# Editing a nanobody against an IS110-like transposase domain

The target is a transposase IS110-like N-terminal domain-containing protein from Bacillota.

Target sequence: MEILIERCCGLDVHKKSITACIITPKGKEIRSFETLTRRLVDLVDWIKSERCSHVAMESTGDYWKPIYNLLELEDVKPIVVNAQHIKAVPGEKRM

Starting nanobody, numbered sequentially: QVQLQESGGGLVQTGGSLRLSCKASGRTSGIIIMAWSRQAPGKQREFVASIVIIDGDTYYSGSVKGRFTVSRDNAKETVYLQMNDLKPEDSAVYYCAARRVGRSSGRFSIDRYWGRGTQVTVSS

Computed backbone of the complex, before any changes:
């Protein structure tokens, strides 16, 4: 199983859609998926076909939960991040 | 911009132990995973171990499972690789890597950073 360092997947999760980006040694691909169960299964199948073991995601509200639970069921590690992790201000560091 | 600095490499006999450290500095908020990879001369860089920063979950390649342990300190800016029962085939340059999430022009992004590497040599 390829680890996030060589192959990574990022999800930008919204109420009705997920924009997914997979980066591999061969390049970058972006796809959008509706948040219907069948479409989320298609998303997870794509992630697994690219051998991504981990998936980072950002979401408003609780919209991340359905895809999070599906990824866990499929042995793909989901990592939920928030806006504070993403919007580091210059000169403002950890601590 | 994230800087990663490995330390703790050296020469050790077969069966011995070493502990590698990797300190992250710079824009370290947003790092979601830190990992160790290694590269022996003439070989491709291969995954060794990783740790998810938020929850501490760890993952290992089959070749090191049971012998190596990845861990982090309380500050979550240094990770370690404890290497036990070392074998000559573990000889390599060991690299620390990190993935950091961010937004660029409104897009969610995941960037990869590598350290300079530290040499581990396991003698017979």

All structures and binding effects here come from computation, not measurement.

## Ser50Phe/Val101Trp

The model says Ser50Phe/Val101Trp likely diminishes binding greatly relative to the starting design, our baseline. In the binder, CDR2 Ser50 grazes target Ile3 and CDR3 Val101 rests on target Val81. With both enlarged, no reliable pose emerges. Crowding is plausible, but either edit could be responsible.

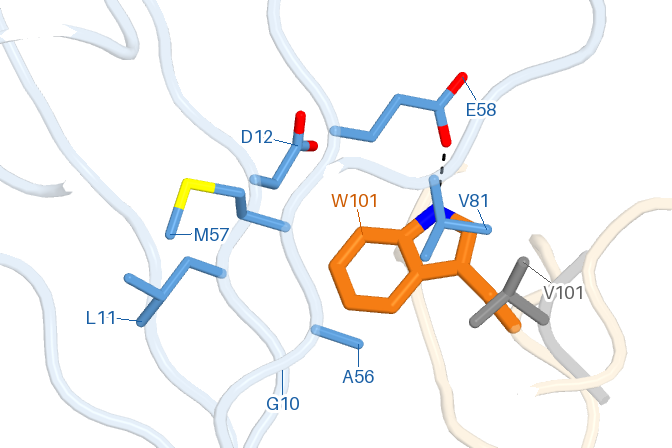
Val101Trp near target Ala56, Glu58 and Val81, with the old side chain gray, the new one orange and target residues blue. In every panel, a dashed line is a polar contact in that particular model; the description keeps to bonds found in a majority of the models.

## Arg100Ser

The binder with Arg100Ser is a weaker predicted hit than the baseline. Its CDR3 arginine has no persistent target contact, yet the serine candidate cannot be placed confidently. The contacts do not explain this.

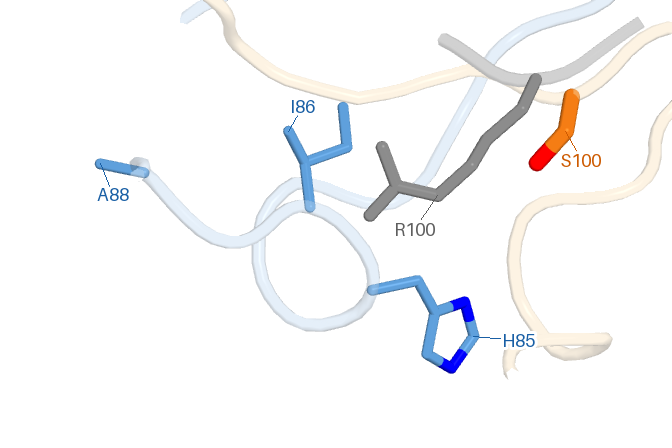
Arg100Ser with target His85, Ile86 and Ala88.

## Ile53Val/Arg100Ser/Phe108Leu

Compared with the baseline, Ile53Val/Arg100Ser/Phe108Leu is predicted to reduce affinity. Of the original residues, only CDR3 Phe108 steadily engages the target, covering its Gly10–Asp12 and Ala56–Glu58 strands plus Val81 and Ile86. The candidate's pose is uncertain, but Arg100Ser does that alone, so we cannot blame leucine.

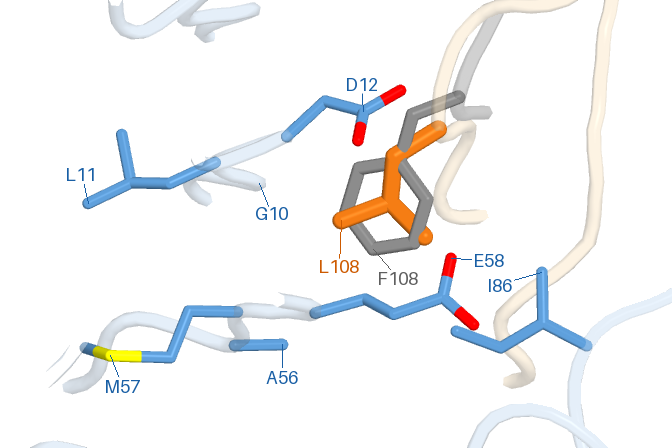
Phe108Leu with target Gly10–Asp12 and Ala56–Glu58.

## Thr28Tyr/Ile32Arg/Ala35Ser

The modelled interaction of Thr28Tyr/Ile32Arg/Ala35Ser loses much of the baseline's strength. In CDR1, Thr28 has no lasting partner, while Ile32 lies against target Ile79 and Ala35 against target Ile5. No convincing pose remains. Polar replacements may suit these hydrophobic contacts poorly, though no edit is isolated.

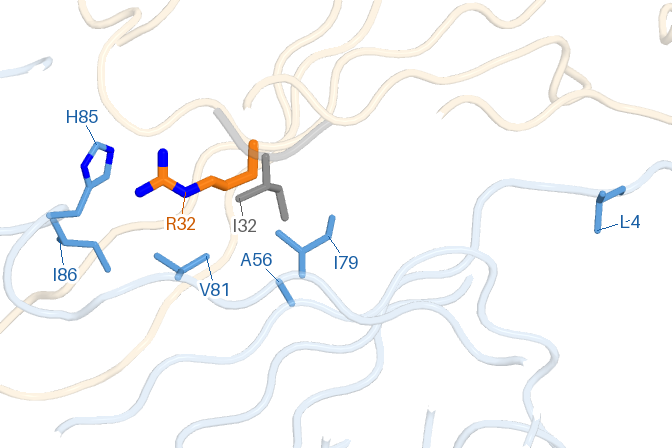
Ile32Arg with target Ile79, Val81 and His85.

## Ala35Tyr

For Ala35Tyr, the predicted binding verdict is unfavorable. The baseline's small CDR1 alanine fits against target Ile5, whereas tyrosine leaves the pose unresolved. There may be too little room for a ring.

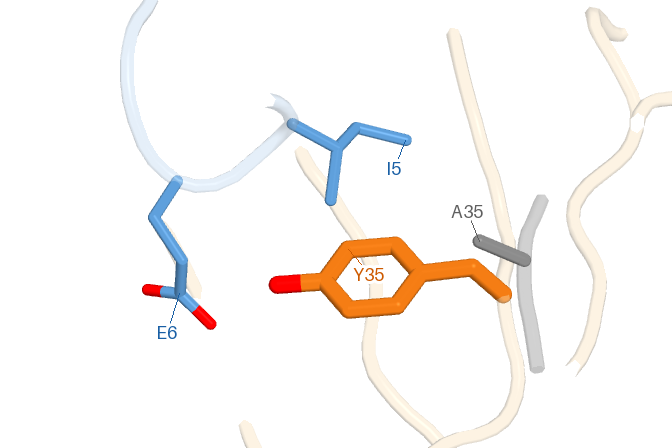
Ala35Tyr with target Ile5 and Glu6.

## Phe108Asp

The Phe108Asp candidate's affinity is estimated to be far below the baseline's. The CDR3 ring's broad packing across the target strands gives way to an uncertain pose. Aspartate probably supplies too little nonpolar surface and brings negative charge near target Asp12 and Glu58.

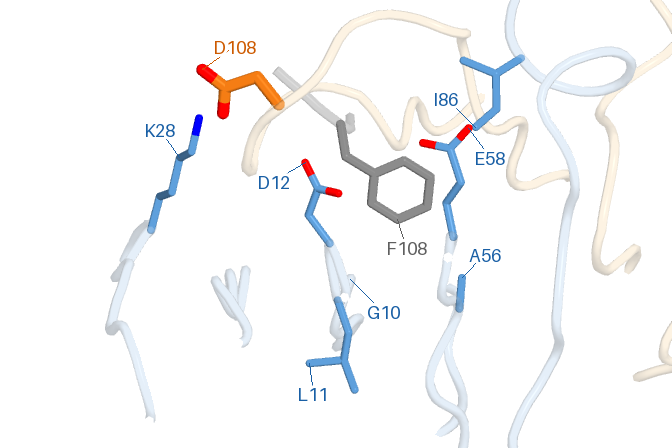
Phe108Asp, laid onto the earlier design's pose, with target Gly10, Asp12 and Glu58.

## Gly26Pro/Gly30Ala

According to the model, Gly26Pro/Gly30Ala likely has little effect on binding. CDR1 position 26 makes no steady contact either way. Binder Gly30 shares a backbone hydrogen bond with target His85, which Ala30 merely brushes, so that bond appears dispensable. The starting design remains the baseline.

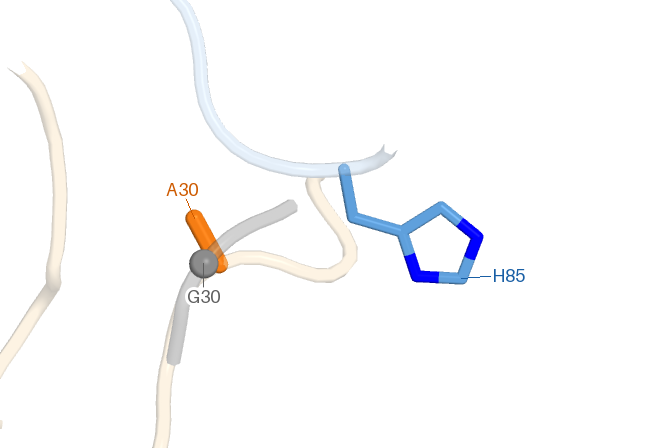
Gly30Ala with target His85.

## Ile33Met/Arg107Tyr

The binder with Ile33Met/Arg107Tyr is a stronger predicted hit than the baseline. CDR1 Met33 keeps isoleucine's contact with target Leu4 and also reaches Ile5. In CDR3, Arg107 only skims target Ile30, whereas Tyr107 lies against target Cys21 and Ile30 and hydrogen-bonds to Lys28.

An aromatic ring with a hydroxyl plausibly suits this nonpolar patch beside a lysine better than another positive charge does, although the two contributions cannot be separated. Both edits carry forward.

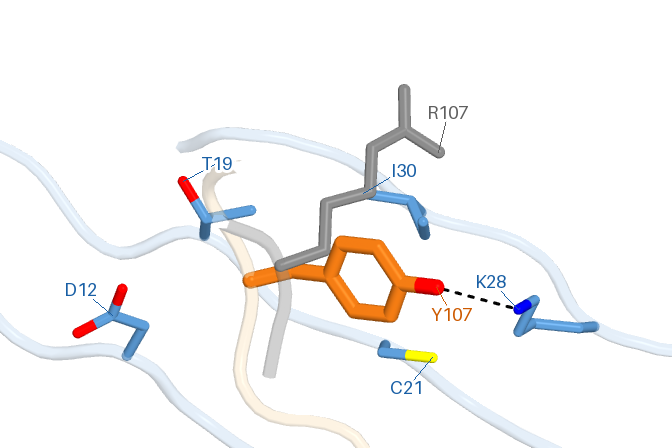
Arg107Tyr, with the old binder laid onto the new pose, near target Cys21, Lys28 and Ile30.

## Tyr59His/Ala97Leu

Tyr59His/Ala97Leu is predicted to reduce affinity sharply from the new baseline. CDR2 Tyr59 leans on and hydrogen-bonds to target His54, and CDR3 Ala97 meets target Ile5. The candidate has no dependable pose. Histidine may lack reach, or leucine may crowd its neighbors.

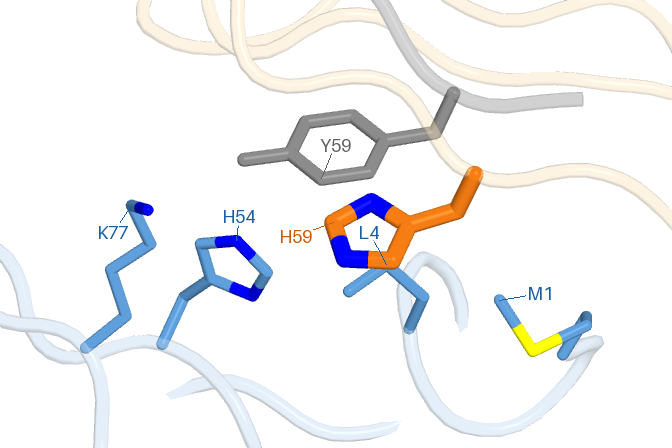
Tyr59His with target Met1, His54 and Lys77.

## Arg99Tyr/Val101Gln/Arg103Lys

The computed interaction of Arg99Tyr/Val101Gln/Arg103Lys loses strength against the baseline. In CDR3, Tyr99 retains contact with target Cys8, while its hydrogen bond moves from the target's Ile5 backbone to that of Glu6. Gln101 loses valine's glancing contacts, and Lys103 loses arginine's salt bridges to target Asp12 and Glu58. Charge alone may not secure that acidic pair, but the pose also shifts, obscuring the cause.

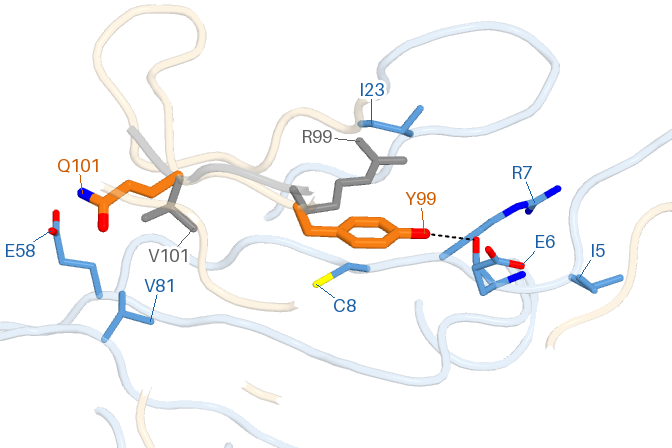
Arg99Tyr/Val101Gln with target Ile5, Glu6, Cys8 and Val81.

## Arg99Leu/Phe108Leu/Ile110Pro

Looking at Arg99Leu/Phe108Leu/Ile110Pro, the predicted binding verdict is favorable. CDR3 repacks in a shifted pose. Leu99 gives up arginine's hydrogen bond and rests on target Ile5 and Cys8. Leu108 covers less than phenylalanine, keeping target Gly10, Ala56 and Met57. Pro110 retains target Cys8 and Cys9 but trades Gly10 for Cys21 and Ile23. Binder Ser109 replaces Tyr107 as the hydrogen-bond partner of target Lys28.

Proline may stiffen the loop in a shape that fits these nonpolar strand residues, but credit belongs to the combination, which becomes the baseline.

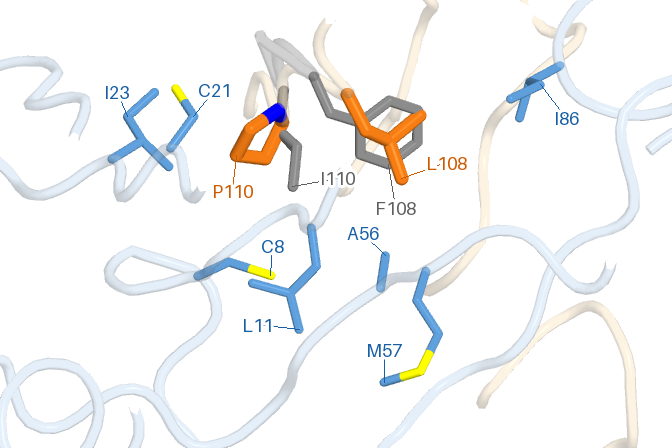
Phe108Leu/Ile110Pro with target Cys8, Cys21, Ile23, Ala56 and Met57.

## Val52Thr/Tyr59Ile

The Val52Thr/Tyr59Ile candidate's affinity is estimated to be close to the baseline's. In CDR2, Thr52 loosens valine's contact with target Ile79. Ile59 loses tyrosine's packing against target Met1, Ile3 and Lys77 and just grazes His54. New contacts, including binder Ile32 with target Val81, may compensate. Neither edit is kept.

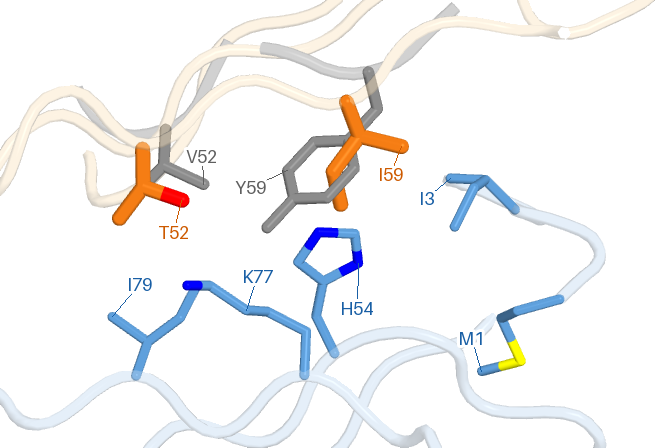
Val52Thr/Tyr59Ile with target Ile3, His54, Lys77 and Ile79.

## Met33Asp/Ala35Gly

From what the model says, Met33Asp/Ala35Gly likely leaves binding about the same. CDR1 position 33 exchanges target Ile5 and His54 for Leu4, while position 35 stays at the fringe of target Ile5. Methionine therefore seems inessential in this setting. The baseline stands.

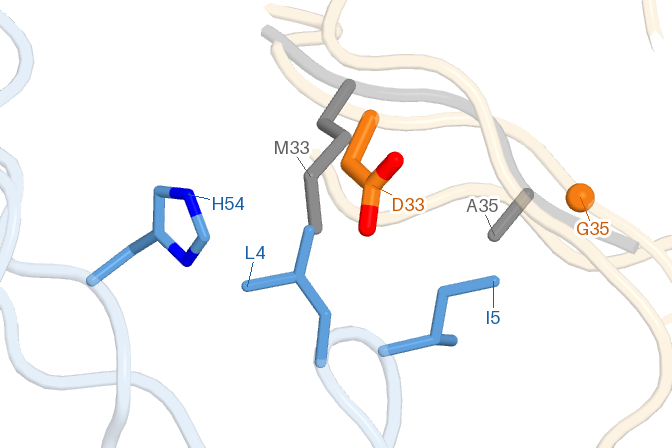
Met33Asp/Ala35Gly with target Leu4, Ile5 and His54.

## Arg112Tyr

The binder with Arg112Tyr is modelled as a stronger hit than the baseline. This CDR3 tyrosine keeps arginine's packing against target Glu6 and Ile23 but drops its hydrogen bond to the backbone of target Thr24. Framework Trp114 gains a hydrogen bond to target Glu6. The more rigid ring may pack at less conformational cost and help position that glutamate. The edit carries forward.

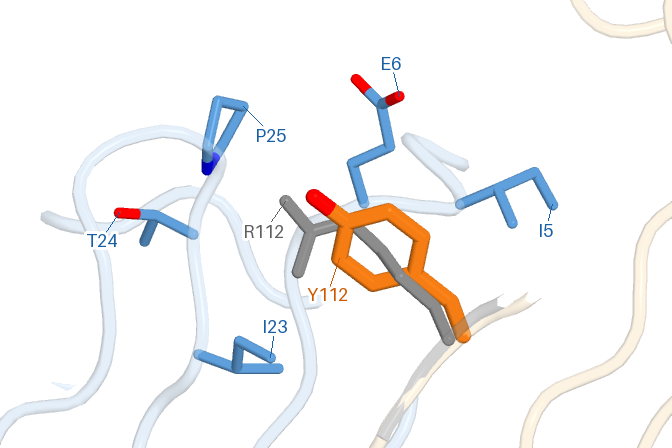
Arg112Tyr with target Glu6, Ile23 and Thr24.

## Leu108Phe/Pro110Ile

Against the baseline, Leu108Phe/Pro110Ile is predicted to reduce affinity greatly. The restored CDR3 Phe108 regains target Leu11, Asp12 and Glu58, but Ile110 loses proline's contact with target Cys21 and its backbone hydrogen bond to target Lys28. Binder Ser109 also releases that lysine, and binder Asp55 loses its salt bridge to target Lys77. Loop fit seems to matter more than the breadth of one residue's contacts.

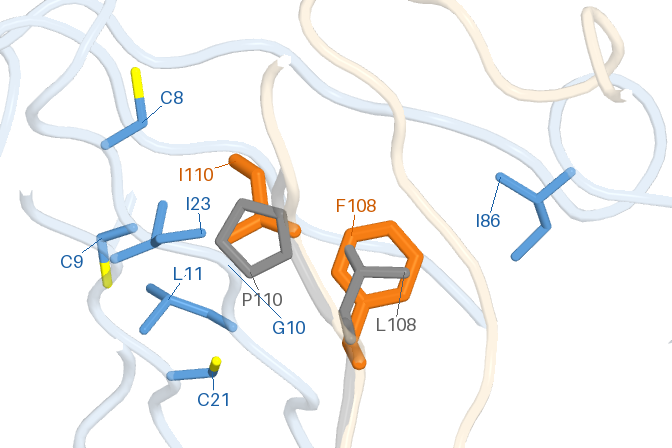
Leu108Phe/Pro110Ile with target Cys8–Leu11, Cys21 and Ile23.

## Asp57Ala/Leu108Asn

The predicted interaction of Asp57Ala/Leu108Asn is far weaker than the baseline's. CDR2 Ala57 makes no steady contact, and the salt bridges from binder positions 55 and 57 to target Lys77 both disappear. CDR3 Asn108 touches target Leu11 and hydrogen-bonds to its backbone, but abandons target Gly10, Ala56 and Met57. Lost charge pairing, lost nonpolar packing or both could explain the drop.

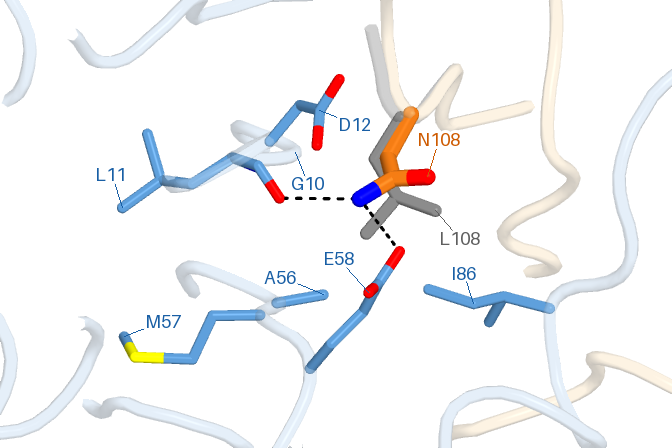
Leu108Asn with target Gly10, Leu11, Ala56 and Met57.

## The resulting design and the target's preferences

The best design carries Ile33Met/Arg99Leu/Arg107Tyr/Phe108Leu/Ile110Pro/Arg112Tyr. It is predicted to bind far better than the start, with a confidently modelled interface.

Final sequence: QVQLQESGGGLVQTGGSLRLSCKASGRTSGIIMMAWSRQAPGKQREFVASIVIIDGDTYYSGSVKGRFTVSRDNAKETVYLQMNDLKPEDSAVYYCAALRVGRSSGYLSPDYYWGRGTQVTVSS

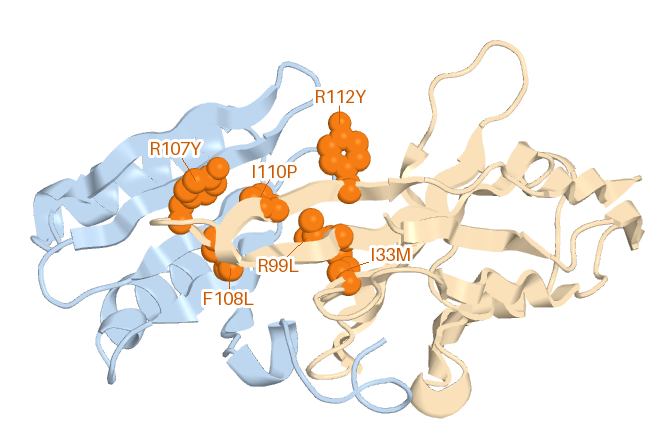
The whole final complex, with the target pale blue, the binder pale orange and side chains that differ from the start as orange spheres.

The predictions favor a CDR3 that lays nonpolar side chains across the target's strands: Leu99 on target Cys8, Tyr107 on target Cys21 and Ile30, Leu108 on target Gly10, Ala56 and Met57, and Pro110 and Tyr112 by target Ile23. Leu108 and Pro110 are supported as a pair, and only Tyr112's benefit is isolated.

Around this core, the favored design pairs charges: binder Arg103 with target Asp12 and Glu58, binder Asp55 and Asp57 with target Lys77, and binder Asp111 with target Lys28. Binder positions 26, 30, 33 and 52 appear more tolerant.

On the binder, the predictions argue against a small polar residue at 108, a bulky ring at 35 and serine in place of Arg100. More tentatively, since these edits came in combinations, they discourage charge at 32 and added bulk at 50, 97 or 101.